# Substitutions in a minibinder against a Macrococcus NUDIX domain-containing protein

Target, a NUDIX domain-containing protein from Macrococcus: MADINCVCLVEIKDNQLMLVKVRENTKYYFPGGKIEANEAPIDALVREIQEELGVHLEKHELHHMGNVIGPAYPDATMTVSLACFKSIKPIENFSAESEITEIKWFDIAHDDAIAPAVLEFIEQYNQGLLQ

Starting design, an 82-residue minibinder: MTVKEMFDEYYEEARDAGLLESMPSVELLRRIRERLRADLIARGDPPMSDSELNQYVLFFIRFILPPEYRKRMLAGFRELIQ

In silico complex, binder last:
């Protein structure tokens, strides 16, 4: 397993990717967070998205796109696993909650403001390697 | 031992043996995958499927190997996952 194991929500609208920024962080990340001990990934996602965005996700409406392995930030000596999920139906009315200071939509392309593991998702997505 | 430390060692061994140039890329990547499988089991991790391990092999290509090897190794990777 990677050093850090997270779930994340992939929301794409109008060919743009929804990312969030946490207070003191300098990079944008997927909404989500660390999977806790004895917690199923999909349960971690529902918990984290409720906390961060004020949205209740229905598990049966979530599709597991795949896992992306990338470098952690800022400590690139550590690996991150992102279990990436998308909702099969549109999610509306996101609200920045908890530690989230900004919700921002990005082109699905390289941007220096985007965290390295998310950039790896973008690369694989654009190459058709994620389902 | 972390996955990155394991991969650094695999890279150094392949480099020192000349395998990055001499071995077909798909065969090198298959060896790397199977070595990672064995080392993770030896570390006490639950067994992983080929599909799960292939994501780590892609990490090896994109973040461990020097950039000059990526195009050829990505071609080998596509063959590996067929």
């Amino acid at each position: 397993m990677a050093d850090i194991n997270c779930v994340c929500l992939v929301e794409i609208k109008d060919n743009q990717l929804m990312l969030v920024k946490v207070r003191e962080n300098t990079k944008y990340y997927f909404p989500g967070g660390k999977i806790e001990a004895n917690e199923a990934p999909i349960d971690a996602l529902v918990r984290e998205i409720q906390e961060e965005l004020g949205v209740h996700l229905e598990k049966h409406e979530l599709h597991h796109m795949g896992n992306v392995i990338g470098p952690a930030y800022p400590d690139a000596t550590m690996t991150v696993s992102l279990a990436c999920f998308k909702s099969i139906k549109p999610i509306e009315n996101f609200s920045a909650e908890s530690e989230i200071t900004e919700i921002k939509w990005f082109d699905i392309a390289h941007d220096d403001a985007i965290a390295p593991a998310v950039l790896e998702f973008i690369e694989q997505y654009n190459q058709g390697l994620l389902q | 031992m972390t996955v990155k430390e394991m991969f650094d060692e695999y890279y150094e061994e392949a480099r020192d043996a000349g395998l990055l140039e001499s071995m077909p890329s798909v065969e090198l990547l298959r060896r790397i995958r199977e070595r990672l499988r064995a080392d993770l089991i030896a570390r006490g991790d639950p067994p992983m499927s080929d599909s799960e391990l292939n994501q780590y092999v892609l990490f090896f290509i994109r973040f461990i190997l020097p950039p000059e090897y990526r195009k050829r190794m990505l071609a080998g990777f596509r063959e590996l996952i067929q």

The site spans the target's N-terminus (M1 to D3), a strand and loop surface including N67 to P71 and T77 to T79, and a helix bearing E120, E123, Q124 and Q127. All structures and binding changes described here are computed predictions, not experimental observations. Each variant is built on and compared with the baseline, the best design so far.

1. What does F63K do to the starting design? Prediction: It ranks far worse. In binder helix 3, F63 rests against target P71 and E120. Lysine could in principle pair with the glutamate, but the variant cannot be placed reliably, suggesting that the ring's packing matters more.

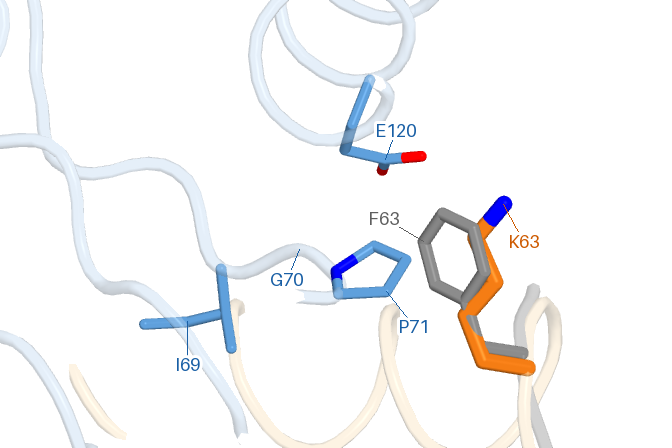
F63K near target I69, G70, P71 and E120, with the old side chain gray, the new one orange and target residues blue. The close-ups each come from a single predicted structure, whose polar contacts are dashed; the text follows the consensus of the predictions, so the two can differ.

2. How does L58Q/R62N fare? Prediction: It scores far below the baseline. On helix 3, L58 meets target Q124, while R62 forms salt bridges with target E120 and E123. No dependable complex emerges; lost hydrophobic surface, lost charge or both could be responsible.

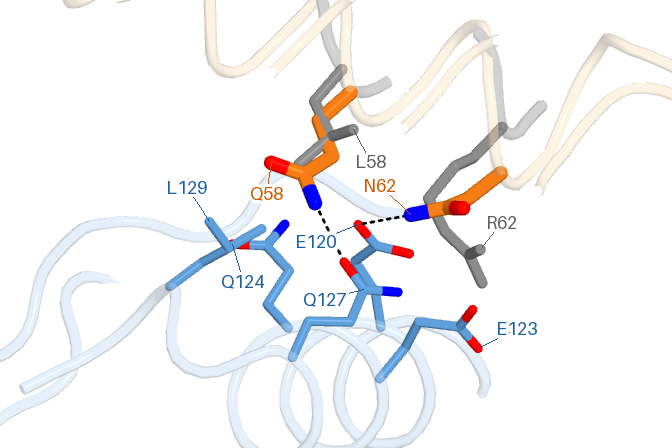
L58Q/R62N with target E120, E123, Q124, Q127 and L129.

3. What follows from Y56R? Prediction: Predicted affinity decreases sharply. Y56 in helix 3 lies against target M1 and I69 and hydrogen-bonds to the target's A2 backbone. Arginine leaves the binding mode uncertain, probably because a flexible, charged chain suits these nonpolar neighbors poorly.

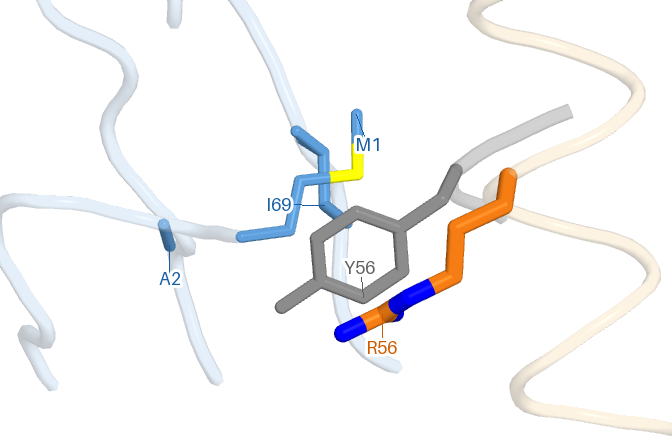
Y56R with target M1, A2 and I69.

4. How does M48D compare with the baseline? Prediction: It ranks worse. M48, in the loop before helix 3, nestles against target M1, which the short, charged aspartate hardly reaches. Binder Q55 gains hydrogen bonds to target Q124 and the I69 backbone, apparently without making up the loss.

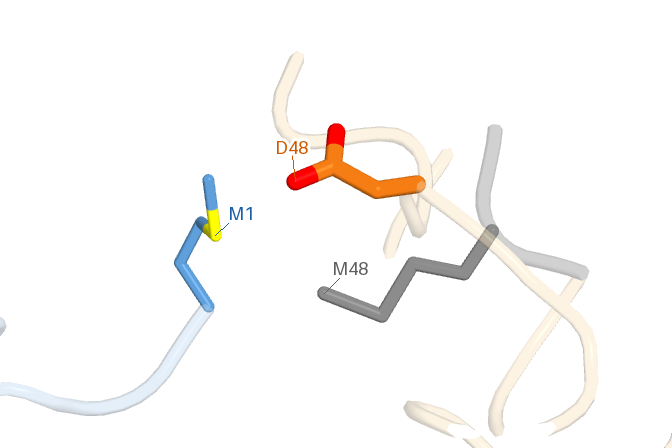
M48D beside target M1.

5. What is the effect of F63R? Prediction: It greatly underperforms in silico, with no reliable placement on the target. As with lysine, positive charge seems a poor replacement for a ring against target P71 and E120.

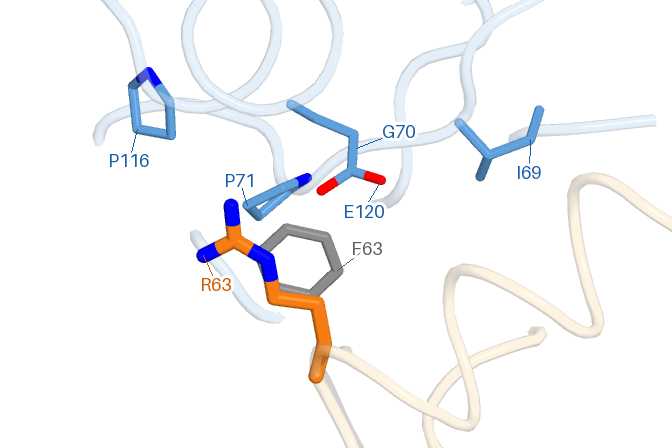
F63R with target I69, G70, P71, P116 and E120.

6. Where does L58A rank? Prediction: Far below the baseline. Alanine removes most of the side chain that meets target Q124, and the complex becomes uncertain. Leucine's bulk appears important even against a polar partner.

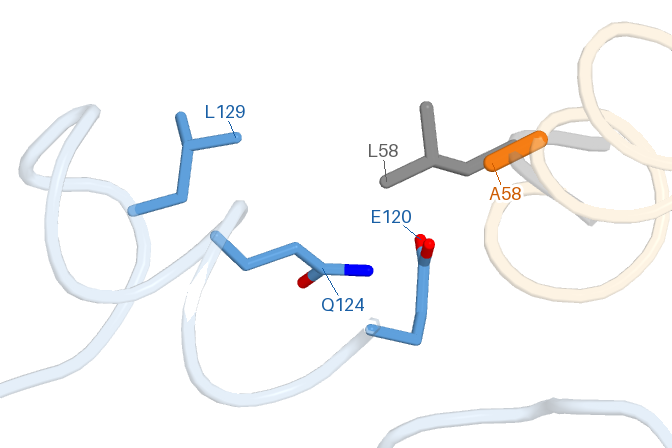
L58A with target E120, Q124 and L129.

7. What happens with M6R? Prediction: It ranks better and becomes the baseline. M6 in helix 1 has no lasting target contact, and arginine only grazes target M1, so the benefit may be indirect. Binder V3 and L36 now meet target M1, and binder R78 hydrogen-bonds to target Q127. Meanwhile, binder R43 and D45 lose their hydrogen bonds to the target's M1 backbone.

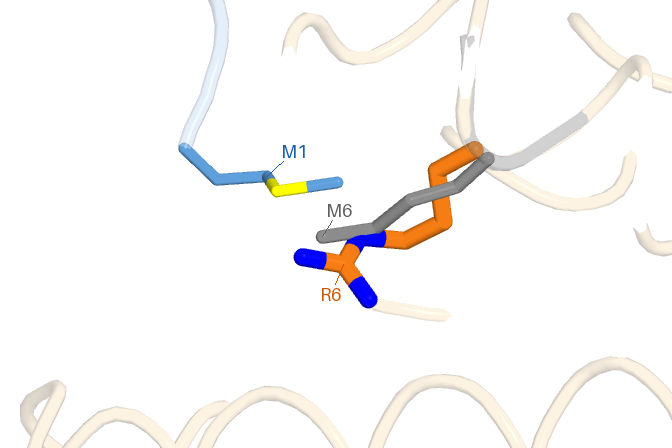
M6R beside target M1.

8. With M6R carried forward, what does F59V do? Prediction: It is predicted to weaken binding greatly. F59 in helix 3 spans target I69, G70 and T79, whereas valine reaches only I69. Binder F63 also loses contact with target E120. Hydrophobicity alone seems insufficient without a ring's breadth to cover the strands.

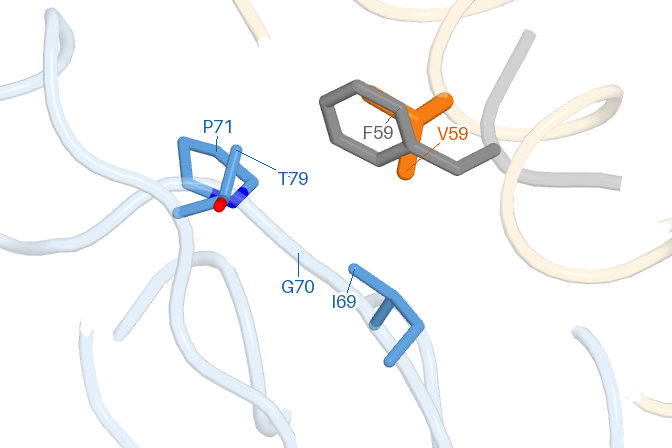
F59V with target I69, G70, P71 and T79.

9. How does L36I/M48E fare? Prediction: It scores below the baseline. L36 in helix 2 and loop residue M48 both touch target M1, and neither replacement keeps a stable contact. This echoes M48D, suggesting that an acid suits position 48 poorly, though isoleucine's different branching may contribute.

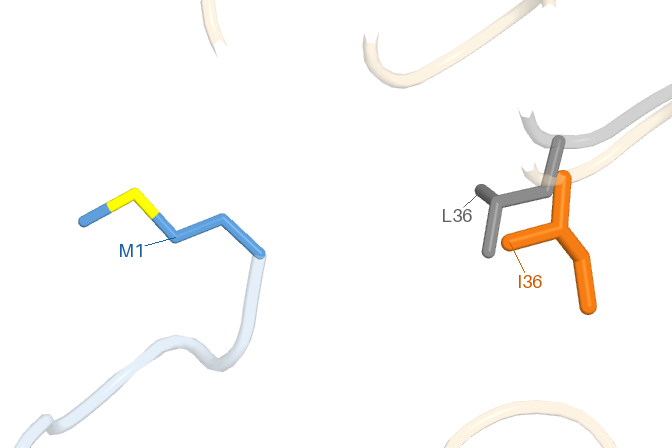
L36I beside target M1.

10. What comes of L40H/F59N? Prediction: It ranks far worse. L40 in helix 2 only brushes target M1, while F59 covers target I69, G70 and T79. The variant has no trustworthy bound structure. Given F59V, losing the ring is a likely cause, but histidine's effect is not isolated.

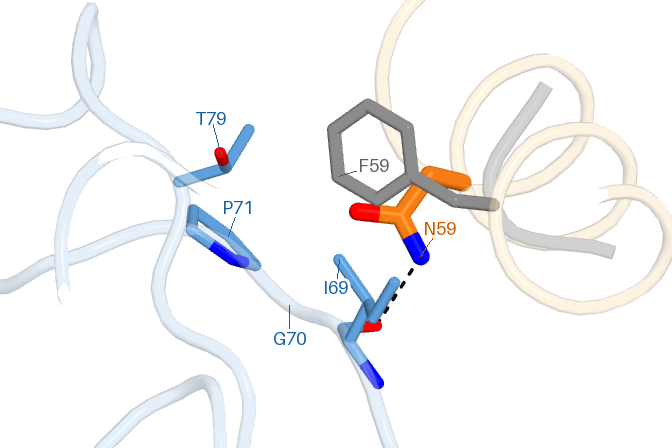
F59N with target I69, G70, P71 and T79.

11. What is the outcome of F59K? Prediction: Predicted affinity decreases steeply. Lysine keeps none of the ring's strand contacts, and the binder shifts. Binder S51 and Q55 find new hydrogen bonds, but binder V3, K4 and L36 lose packing. A charged chain appears unable to seat helix 3 as phenylalanine does.

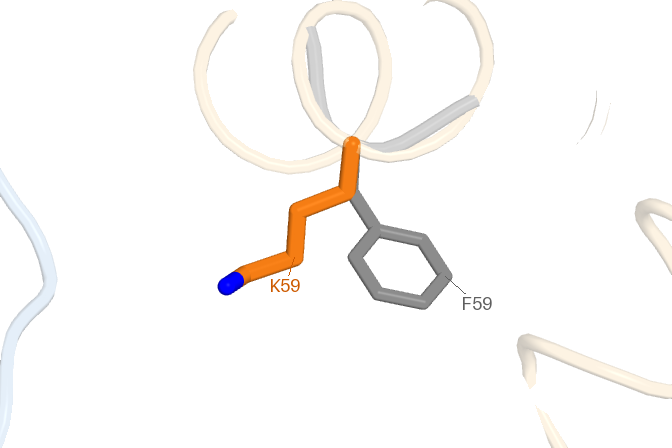
F59K, with the old binder laid onto the new pose and no target residue near enough to draw.

12. Where does E34A/A38E rank? Prediction: About level with the baseline, which is retained. Neither helix 2 position engages the target before or after, which may explain the tolerance. The salt bridge from binder R62 to target E123 disappears without an evident cost.

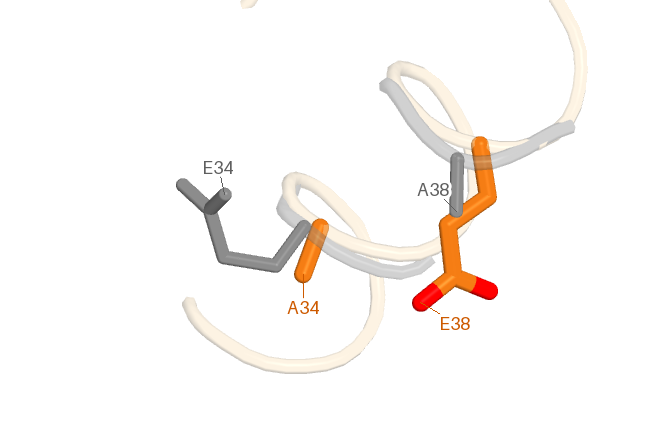
E34A/A38E, with no target residue near enough to draw.

13. What does T2H/V3W do? Prediction: It underperforms in silico. In the binder's opening loop, histidine trades threonine's faint contacts with target D3 and T77 for packing against target M78. In helix 1, tryptophan keeps valine's contact with target M1 and adds a hydrogen bond to its backbone, but loses target T79. Binder L36 also parts from M1. The larger residues may fit less well, though neither can be blamed alone.

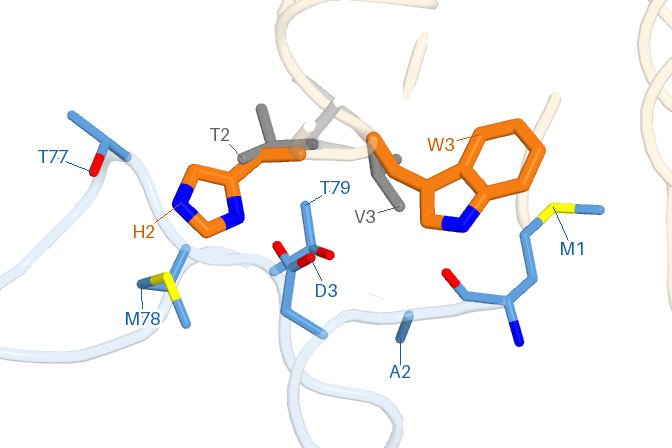
T2H/V3W with target M1, A2, D3, T77, M78 and T79.

14. How does R62M/F63D compare? Prediction: It scores far below the baseline. Methionine touches target E120 and E123 but cannot form arginine's salt bridges. Aspartate still meets target P71, yet puts a negative charge near E120, where the ring lay. Lost attraction and added repulsion plausibly act together.

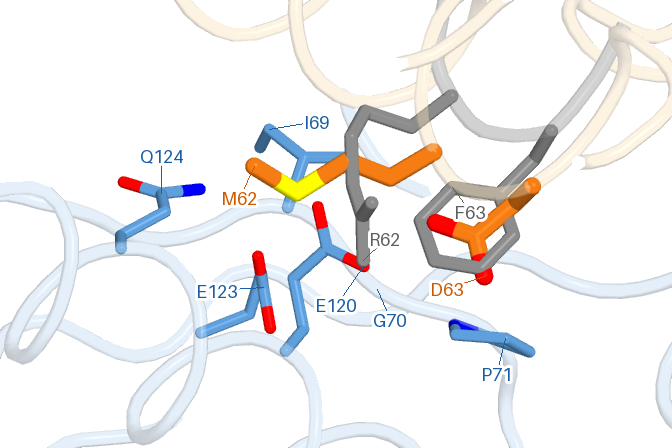
R62M/F63D with target I69, G70, P71, E120, E123 and Q124.

15. What follows from T2N/L36M? Prediction: It is predicted to strengthen binding, and both substitutions join the baseline. Where threonine only skimmed target D3 and T77, asparagine hydrogen-bonds to the T77 backbone. Methionine at position 36 touches target M1 less than leucine did, while binder F7 gains contact with M1 and binder K4 leaves T77. The new hydrogen bond may help, but the substitutions are not tested separately.

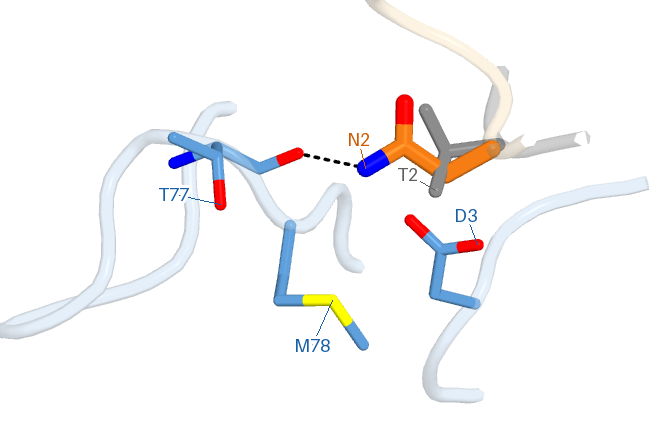
T2N with target D3, T77 and M78.

16. What happens with Y56W/L58Q? Prediction: It ranks far worse. Tryptophan retains contact with target M1, A2 and I69 and adds T79, but lacks tyrosine's hydrogen bond to the A2 backbone. Glutamine, like leucine, meets target Q124. Elsewhere, binder N2 loses its bond to target T77, and binder R62 its salt bridge to target E123. Either substitution could be disturbing the fit.

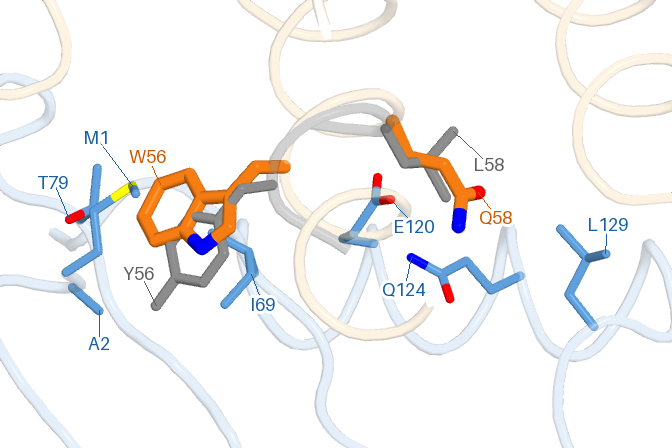
Y56W/L58Q with target M1, A2, I69, T79, E120, Q124 and L129.

17. What is the effect of L53F? Prediction: It underperforms by a wide margin in silico. L53 in helix 3 makes only glancing contact with target M1, yet phenylalanine yields no reliable complex. The contacts do not explain this; the ring might crowd the binder's own fold.

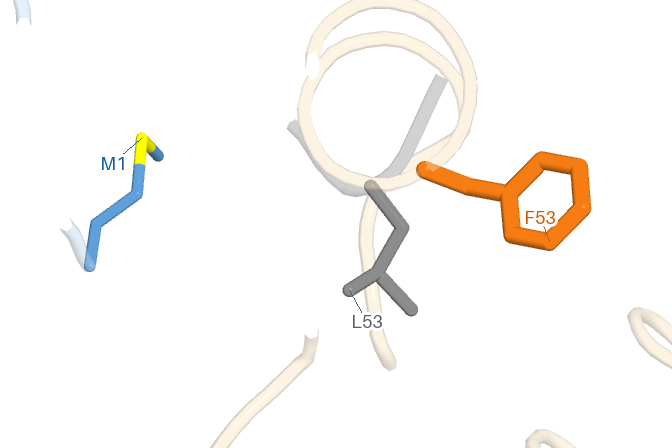
L53F beside target M1.

The best design overall carries T2N/M6R/L36M, ranks far better than the start and has a confidently predicted interface.

Final sequence: MNVKERFDEYYEEARDAGLLESMPSVELLRRIRERMRADLIARGDPPMSDSELNQYVLFFIRFILPPEYRKRMLAGFRELIQ

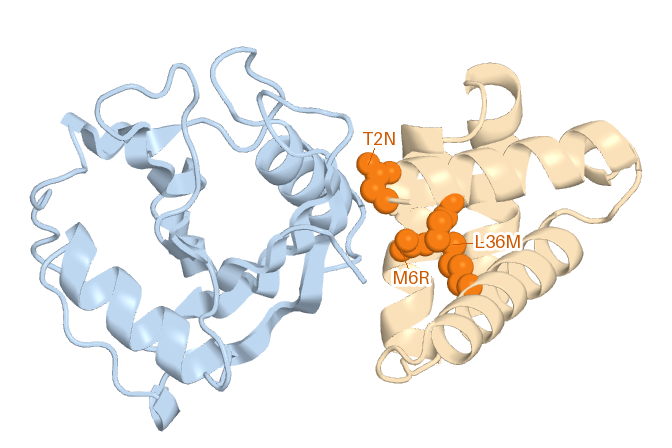
The final complex, with the target pale blue, the binder pale orange and side chains that differ from the start as orange spheres.

For this target, the predictions favor an interface carried by binder helix 3. Y56 supplies a ring against target M1 and I69 and a hydrogen bond to the A2 backbone. Phenylalanines at 59 and 63 cover the target's strand surface around I69 to P71, L58 offers nonpolar bulk to target Q124, and R62 brings positive charge to target E120 and E123.

Around target M1, the predictions favor nonpolar binder side chains, as at V3, F7, L40 and M48. Arginine at position 6 is also favored, perhaps indirectly, as is a hydrogen-bonding asparagine at 2 paired with methionine at 36. They disfavor smaller or charged replacements for the helix 3 rings, trimming L58, acids at 48 and phenylalanine at 53. Larger rings at 3 and 56 and removal of the charge at 62 also rank worse, though each is tested only alongside another substitution.